# Substitutions in a minibinder against a bacterial plasmid stabilization protein

The target is a bacterial plasmid stabilization protein.

Target sequence: MGKFKIEFSKNAAKDYKKLPKDYKVLIDLVLTKLSEGQQLDIKPILGEKDCYRIRVGKYRILFTIIENTILVTKIGARGDVYK

Starting minibinder: SPAERMKREFVNVAREFVREGDVASLRKMARGLADELPDRLARELRREAQRAARSPNPAADLLPVLAKFVEKFFANQ

Computed backbone of the complex, before any changes:
Amino acid sequence: MGKFKIEFSKNAAKDYKKLPKDYKVLIDLVLTKLSEGQQLDIKPILGEKDCYRIRVGKYRILFTIIENTILVTKIGARGDVYK
Amino acid sequence: SPAERMKREFVNVAREFVREGDVASLRKMARGLADELPDRLARELRREAQRAARSPNPAADLLPVLAKFVEKFFANQ
Repeated sequence: MGKFKIEFSKNAAKDYKKLPKDYKVLIDLVLTKLSEGQQLDIKPILGEKDCYRIRVGKYRILFTIIENTILVTKIGARGDVYK
Repeated sequence: SPAERMKREFVNVAREFVREGDVASLRKMARGLADELPDRLARELRREAQRAARSPNPAADLLPVLAKFVEKFFANQ
């Protein structure tokens, strides 16, 4: 019984498909915990209340929250995710 | 439950790497999971994974370590 639905943008889905299998499953673990409203090391982006990031190893996951939906917008290495 | 399904999927991925003898990927899974745990549990996982990696059959010994700590990842702290 999760608190949030997880959705991926087209760009985030492409990012995800390119990941090695071991990273995909780690990202899935973290997103599952996020969807249940559990504590994670998330950071807001520059005063944007609806824009957040989380770190999974060397990757960053950018997402926004729209009502009960977490929309993942980008997944990338630290420098790449901000392009 | 999403957590129970995800724990099974995590273990299934690890089992595939065991079947392939891919110790490097198993060690990466352990390292990645440790990075997501509180410090005490992360230290325990790293210690157990290192011990498993030095064993006569690292892949087989890493699997129960990964299974144990993915359970702890979803347990309430």

Every structure and binding effect here comes from computation rather than measurement.

## Round 1: E16Q

Q: Glu16, in the binder's first helix, forms a salt bridge with target Lys21. What does E16Q do?

A: Predicted affinity is about the same, so the starting sequence remains the working design. Gln16 only grazes Lys21, which suggests that the salt bridge adds little over a neutral polar side chain.

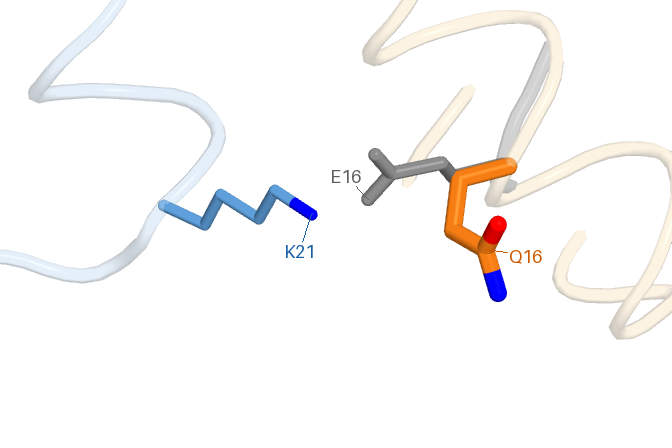
E16Q beside target Lys21, with the old side chain in gray, the new one in orange and the target in blue. Only one of the repeated predictions is pictured each time, with dashes for its possible hydrogen bonds; only those that persist from model to model count as bonds in the text.

## Round 2: E9W

Q: Binder Glu9, in helix 1, lies near another negative charge, target Asp28. How does E9W fare?

A: The predicted effect is strongly negative, and Glu9 stays. The model cannot place this variant reliably on the target. Any relief from charge repulsion is perhaps outweighed by the cost of fitting a large ring into a polar spot.

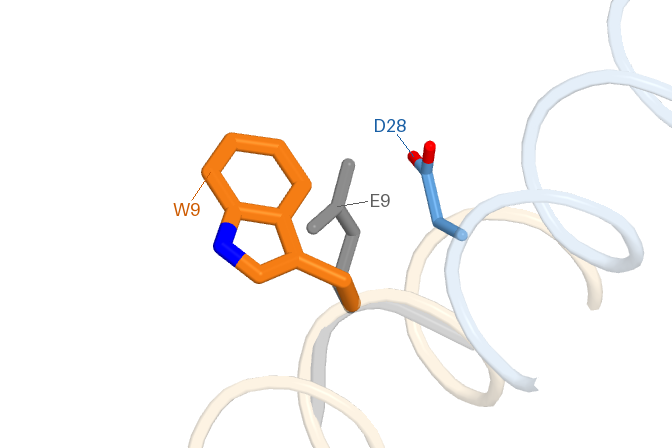
E9W overlaid on the earlier design's pose, near target Asp28.

## Round 3: S25A

Q: Ser25, in binder helix 2, lightly brushes target Asp22. What happens when S25A removes its hydroxyl?

A: By the model, the variant is less likely to bind, so Ser25 is kept. No dependable complex emerges, but a hydroxyl plausibly suits the neighboring carboxylate, to which alanine's side chain cannot donate a hydrogen bond.

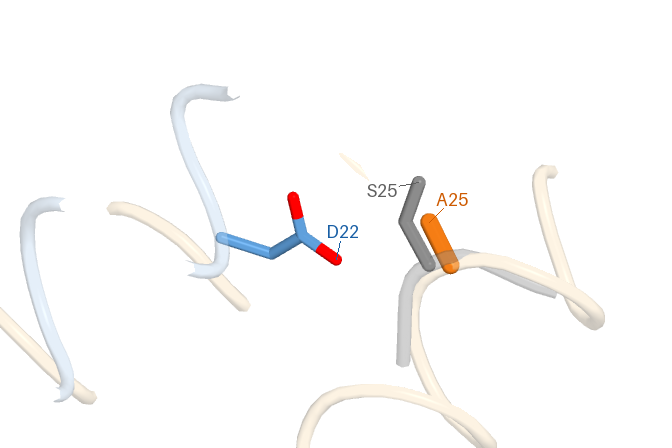
S25A next to target Asp22.

## Round 4: V13R

Q: Binder Val13, in helix 1, rests against target Lys21 and Val25. What follows from V13R?

A: Predicted affinity is far lower, and the substitution is dropped. The bound arrangement is uncertain. Arginine probably spoils a compact nonpolar contact while bringing a positive charge close to Lys21.

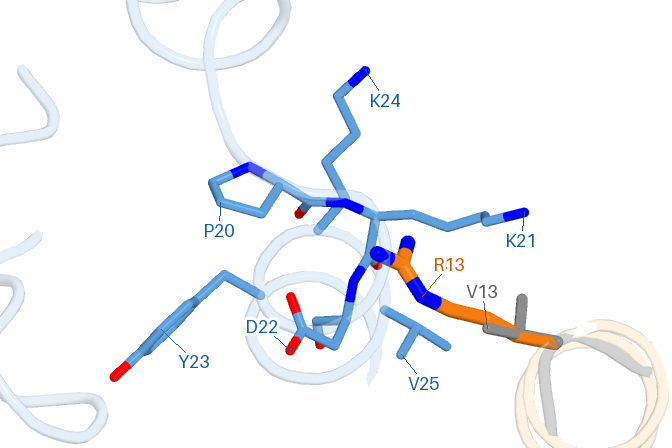
V13R overlaid on the earlier design's pose, with target Pro20 through Val25.

## Round 5: F17K

Q: The ring of Phe17, in binder helix 1, lies against target Lys21 and Asp22. How does the design respond to F17K?

A: The predicted effect is negative, so Phe17 remains. The model gives no trustworthy view of the new contacts. Lysine could in principle pair with Asp22, but it may also repel Lys21, and it lacks the ring's flat surface.

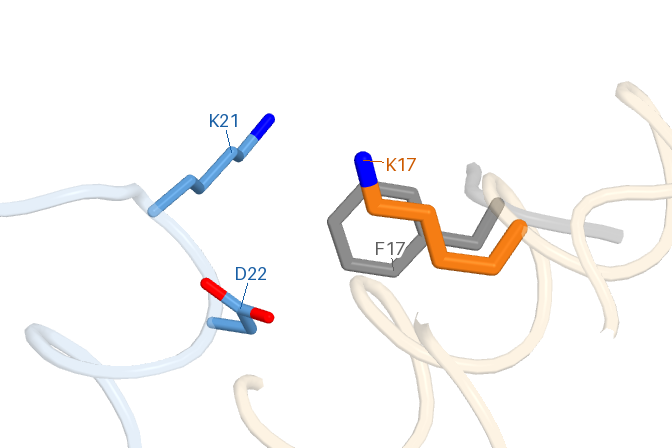
F17K with target Lys21 and Asp22.

## Round 6: F10D

Q: Binder Phe10, in helix 1, nestles against target Val25 and Leu29. What is the effect of F10D?

A: The model makes this variant much less likely to bind, and it is set aside. It has no well-defined placement on the target. Aspartate likely gives up hydrophobic contact and leaves a charge facing side chains that cannot compensate for it.

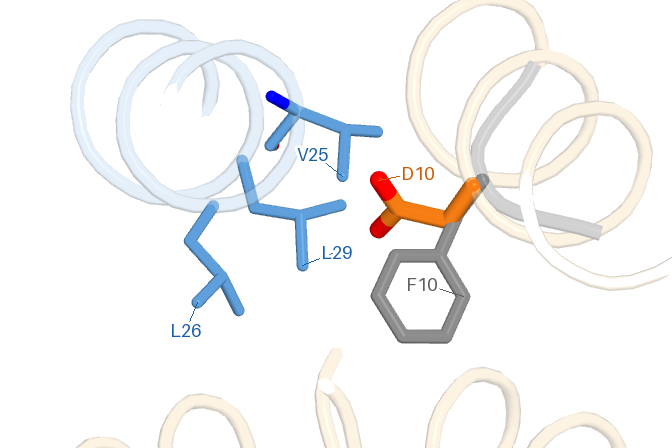
F10D overlaid on the earlier design's pose, with target Val25, Leu26 and Leu29.

## Round 7: F73W

Q: Phe73, in binder helix 4, contacts target Leu29 and Lys33, and its backbone forms a hydrogen bond with Lys33. What does F73W bring?

A: It brings a much lower predicted affinity, so Phe73 is retained. With no reliable complex to inspect, one reasonable reading is that the space fits a single ring but not tryptophan's fused pair.

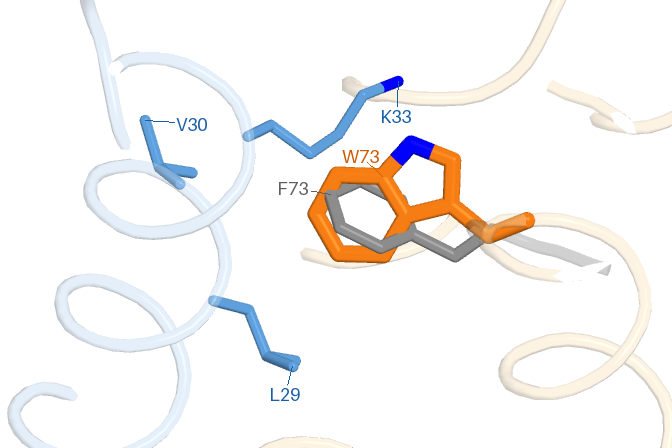
F73W with target Leu29, Val30 and Lys33.

## Round 8: L33G

Q: Binder Leu33, in helix 2, makes only glancing contact with target Leu26 and Leu29. How does L33G compare?

A: The predicted effect is large and negative, and the leucine stays. The model finds no convincing way to seat the variant. Such light contacts hardly explain the loss; glycine may instead destabilize the helix and leave a cavity within the binder.

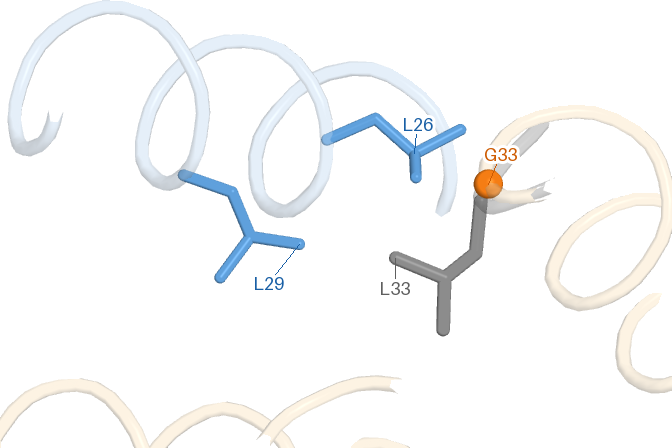
L33G overlaid on the earlier design's pose, near target Leu26 and Leu29.

## Round 9: N76Q

Q: Asn76, in the loop at the binder's C-terminal end, has no consistent contact with the target. What comes of N76Q?

A: Predicted affinity is higher, and N76Q joins the working design. Gln76 just reaches target Lys33 and Gln38. Its extra methylene may bring the amide nearer these polar residues, though contacts this faint are only a partial explanation.

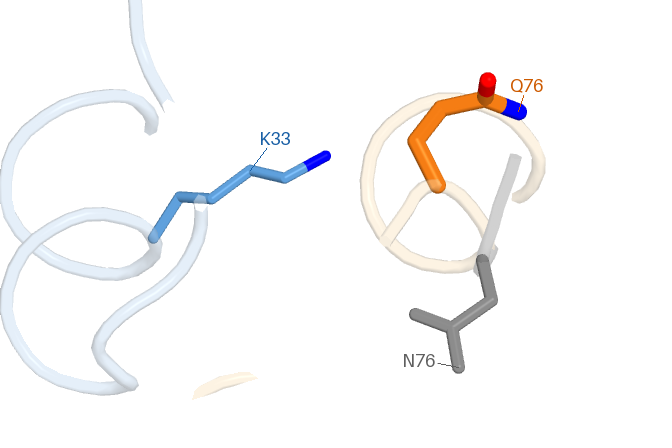
N76Q beside target Lys33.

## Round 10: E16R

Q: Binder Glu16, in helix 1, is the salt-bridge partner of target Lys21. What happens with E16R?

A: Binding becomes far less likely, by the model, so Glu16 is kept. The new contacts cannot be read with confidence. Since neutral glutamine is tolerated, the likely trouble is arginine's positive charge or bulk beside Lys21, more than the missing salt bridge.

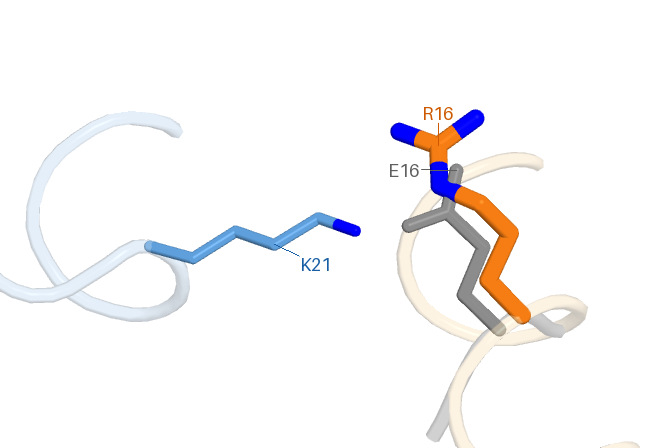
E16R next to target Lys21.

## Round 11: G32M

Q: Gly32, in binder helix 2, skims target Leu26. What does G32M do by adding a side chain?

A: Predicted affinity is sharply lower, and Gly32 remains. No clear binding geometry results. The helix may pass so close to the target here that methionine has no room.

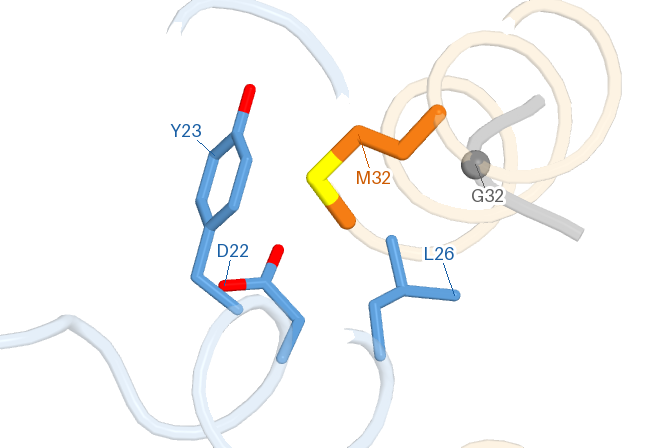
G32M with target Asp22, Tyr23 and Leu26.

## Round 12: F17W

Q: Binder Phe17 leans from helix 1 onto target Lys21 and Asp22. How does F17W, which keeps the position aromatic, perform?

A: Its predicted effect is strongly negative, and it is not carried forward. The modelled complex is unreliable. Tryptophan costs more than lysine does here, which hints that excess bulk is worse than losing the ring.

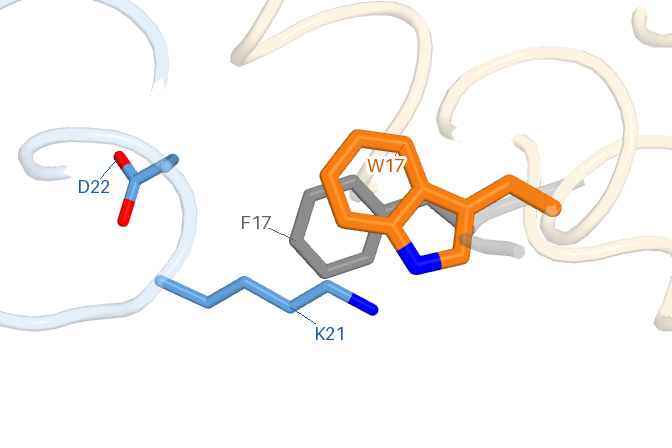
F17W beside target Lys21 and Asp22.

## Round 13: F10V

Q: F10V puts a small nonpolar residue where binder Phe10, in helix 1, meets target Val25 and Leu29. What is the result?

A: The variant has far lower predicted affinity and is discarded. Its position on the target is unresolved. Hydrophobicity alone seems insufficient: valine has a shorter reach and is also less suited to a helix.

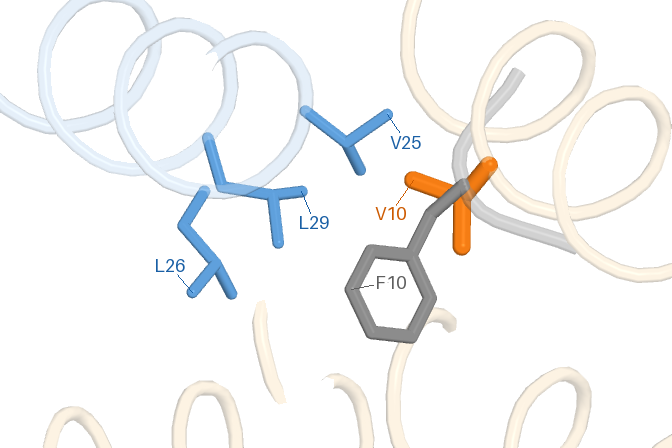
F10V with target Val25, Leu26 and Leu29.

## Round 14: M6F

Q: Met6, in binder helix 1, lies across target Asp28, Leu29 and Thr32. What does M6F change?

A: By the model, the design is much less likely to bind, so Met6 stays. No credible bound structure is available. Flexible methionine can presumably follow a surface that a rigid ring cannot.

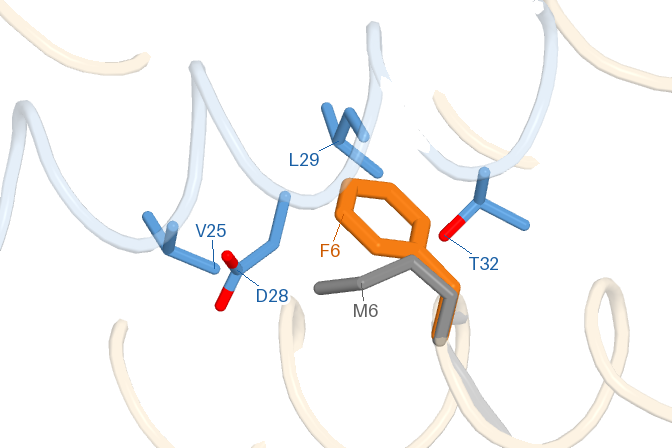
M6F overlaid on the earlier design's pose, with target Val25, Asp28, Leu29 and Thr32.

## Round 15: F10L

Q: Leucine is closer than valine to the size of binder Phe10, the helix 1 partner of target Val25 and Leu29. How does F10L fare?

A: The predicted effect is again heavily negative, and Phe10 is kept. The model settles on no firm arrangement. Together, the substitutions here suggest that this patch needs the ring's size and flat shape.

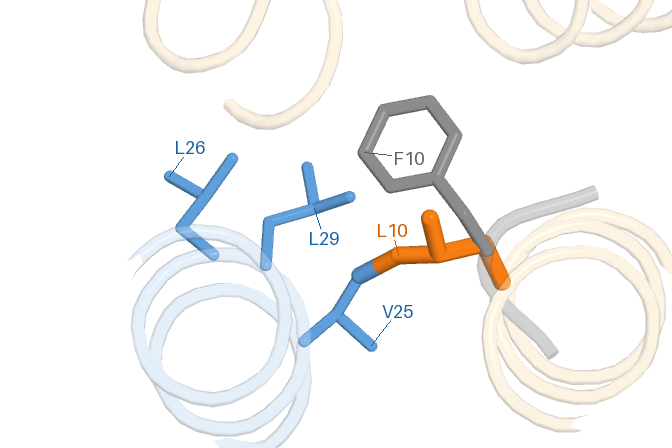
F10L near target Val25, Leu26 and Leu29.

## Round 16: E36L

Q: Binder Glu36, in helix 2, sits against target Val30. What follows from E36L?

A: The model rates this variant more likely to bind, and E36L enters the working design alongside N76Q. Leu36 still contacts Val30. The gain probably comes from matching a nonpolar target residue with a nonpolar partner instead of a carboxylate.

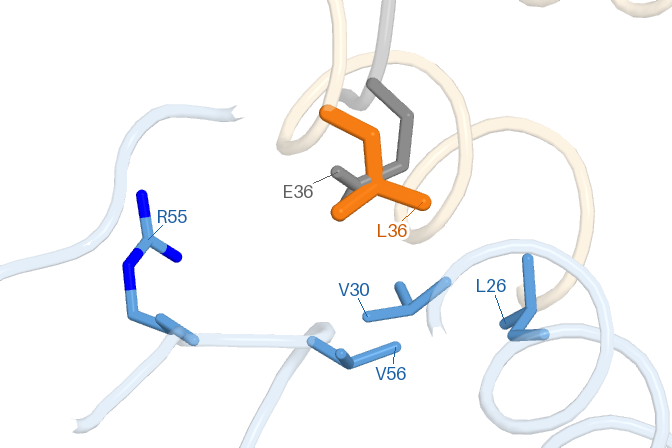
E36L with target Leu26, Val30, Arg55 and Val56.

## Round 17: F17H

Q: F17H offers a smaller, polar ring where binder Phe17, in helix 1, touches target Lys21 and Asp22. What is its effect?

A: Predicted affinity is lower, so Phe17 remains. His17 touches Asp22 and forms a hydrogen bond with it, but no longer rests on Lys21. Elsewhere, binder Met6 loses its contact with target Leu29, as does binder Lys28 with target Asp22. The hydrogen bond apparently does not repay the lost packing.

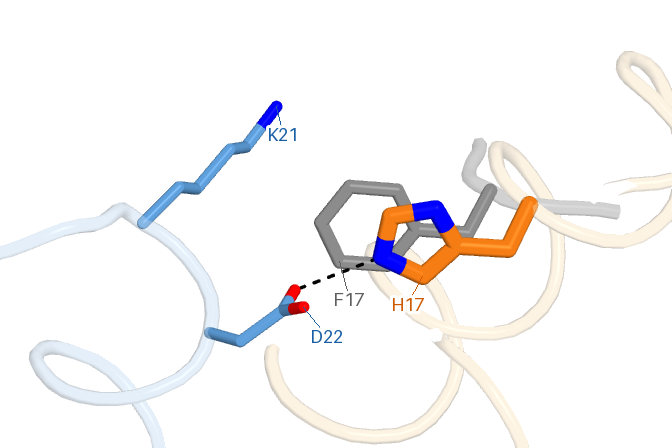
F17H next to target Lys21 and Asp22.

## Round 18: K28T

Q: Lys28, in binder helix 2, lies against target Asp22. What happens with K28T?

A: The predicted effect is positive, and the working design takes on K28T. Thr28 contacts both Asp22 and Tyr23 of the target, and binder Ser25 gains a hydrogen bond to Asp22. The shorter side chain may let helix 2 settle more snugly.

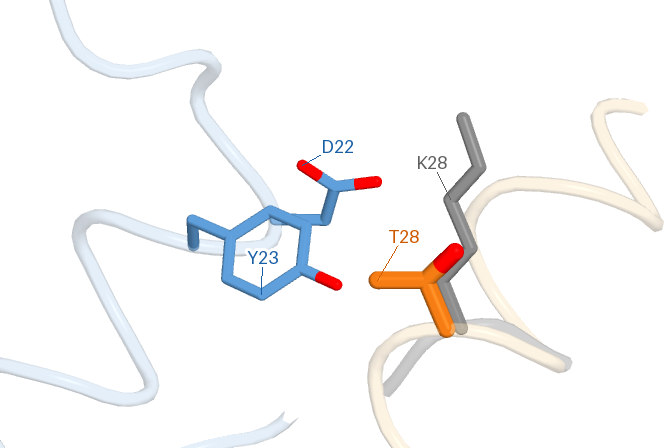
K28T with target Asp22 and Tyr23.

## The resulting design

The best design overall carries K28T+E36L+N76Q. Its predicted affinity is far higher than that of the start, and its interface is modelled with confidence.

Final sequence: SPAERMKREFVNVAREFVREGDVASLRTMARGLADLLPDRLARELRREAQRAARSPNPAADLLPVLAKFVEKFFAQQ

In this complex, binder Leu36 reaches target Ile54 as well as Val30, and binder Phe73 also meets target Leu40. The backbones of binder Ala3 and Gln76 form hydrogen bonds with target Glu36 and Lys33, respectively, while binder Asp35 bonds to the backbone of target Gly57.

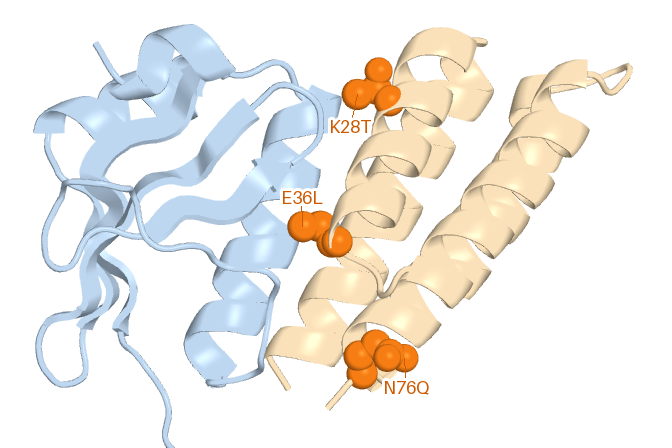
The whole final complex, with the target in pale blue, the binder in pale orange and side chains that differ from the start as orange spheres.

## What this target wants from a binder

The predictions favor closely fitted nonpolar side chains over the target helix bearing Val25, Leu29 and Val30. On the binder, that means flexible Met6, compact Val13, phenylalanine at 10 and 73, and leucine rather than glutamate at 36. Binder Val70 and Phe74 also cover target Leu29, though no round tests them.

Around target Lys21, Asp22 and Tyr23, the model prefers a binder with phenylalanine at 17, small hydroxyl-bearing residues at 25 and 28, and glutamate or glutamine at 16. Near target Lys33, it favors glutamine over asparagine at binder position 76.

The predictions argue against positive charges facing target Lys21, smaller or charged replacements for binder Phe10, and bulkier rings at binder positions 6, 9, 17 and 73. They also favor keeping binder Gly32 and Leu33, which appear to matter despite their slight contact with the target.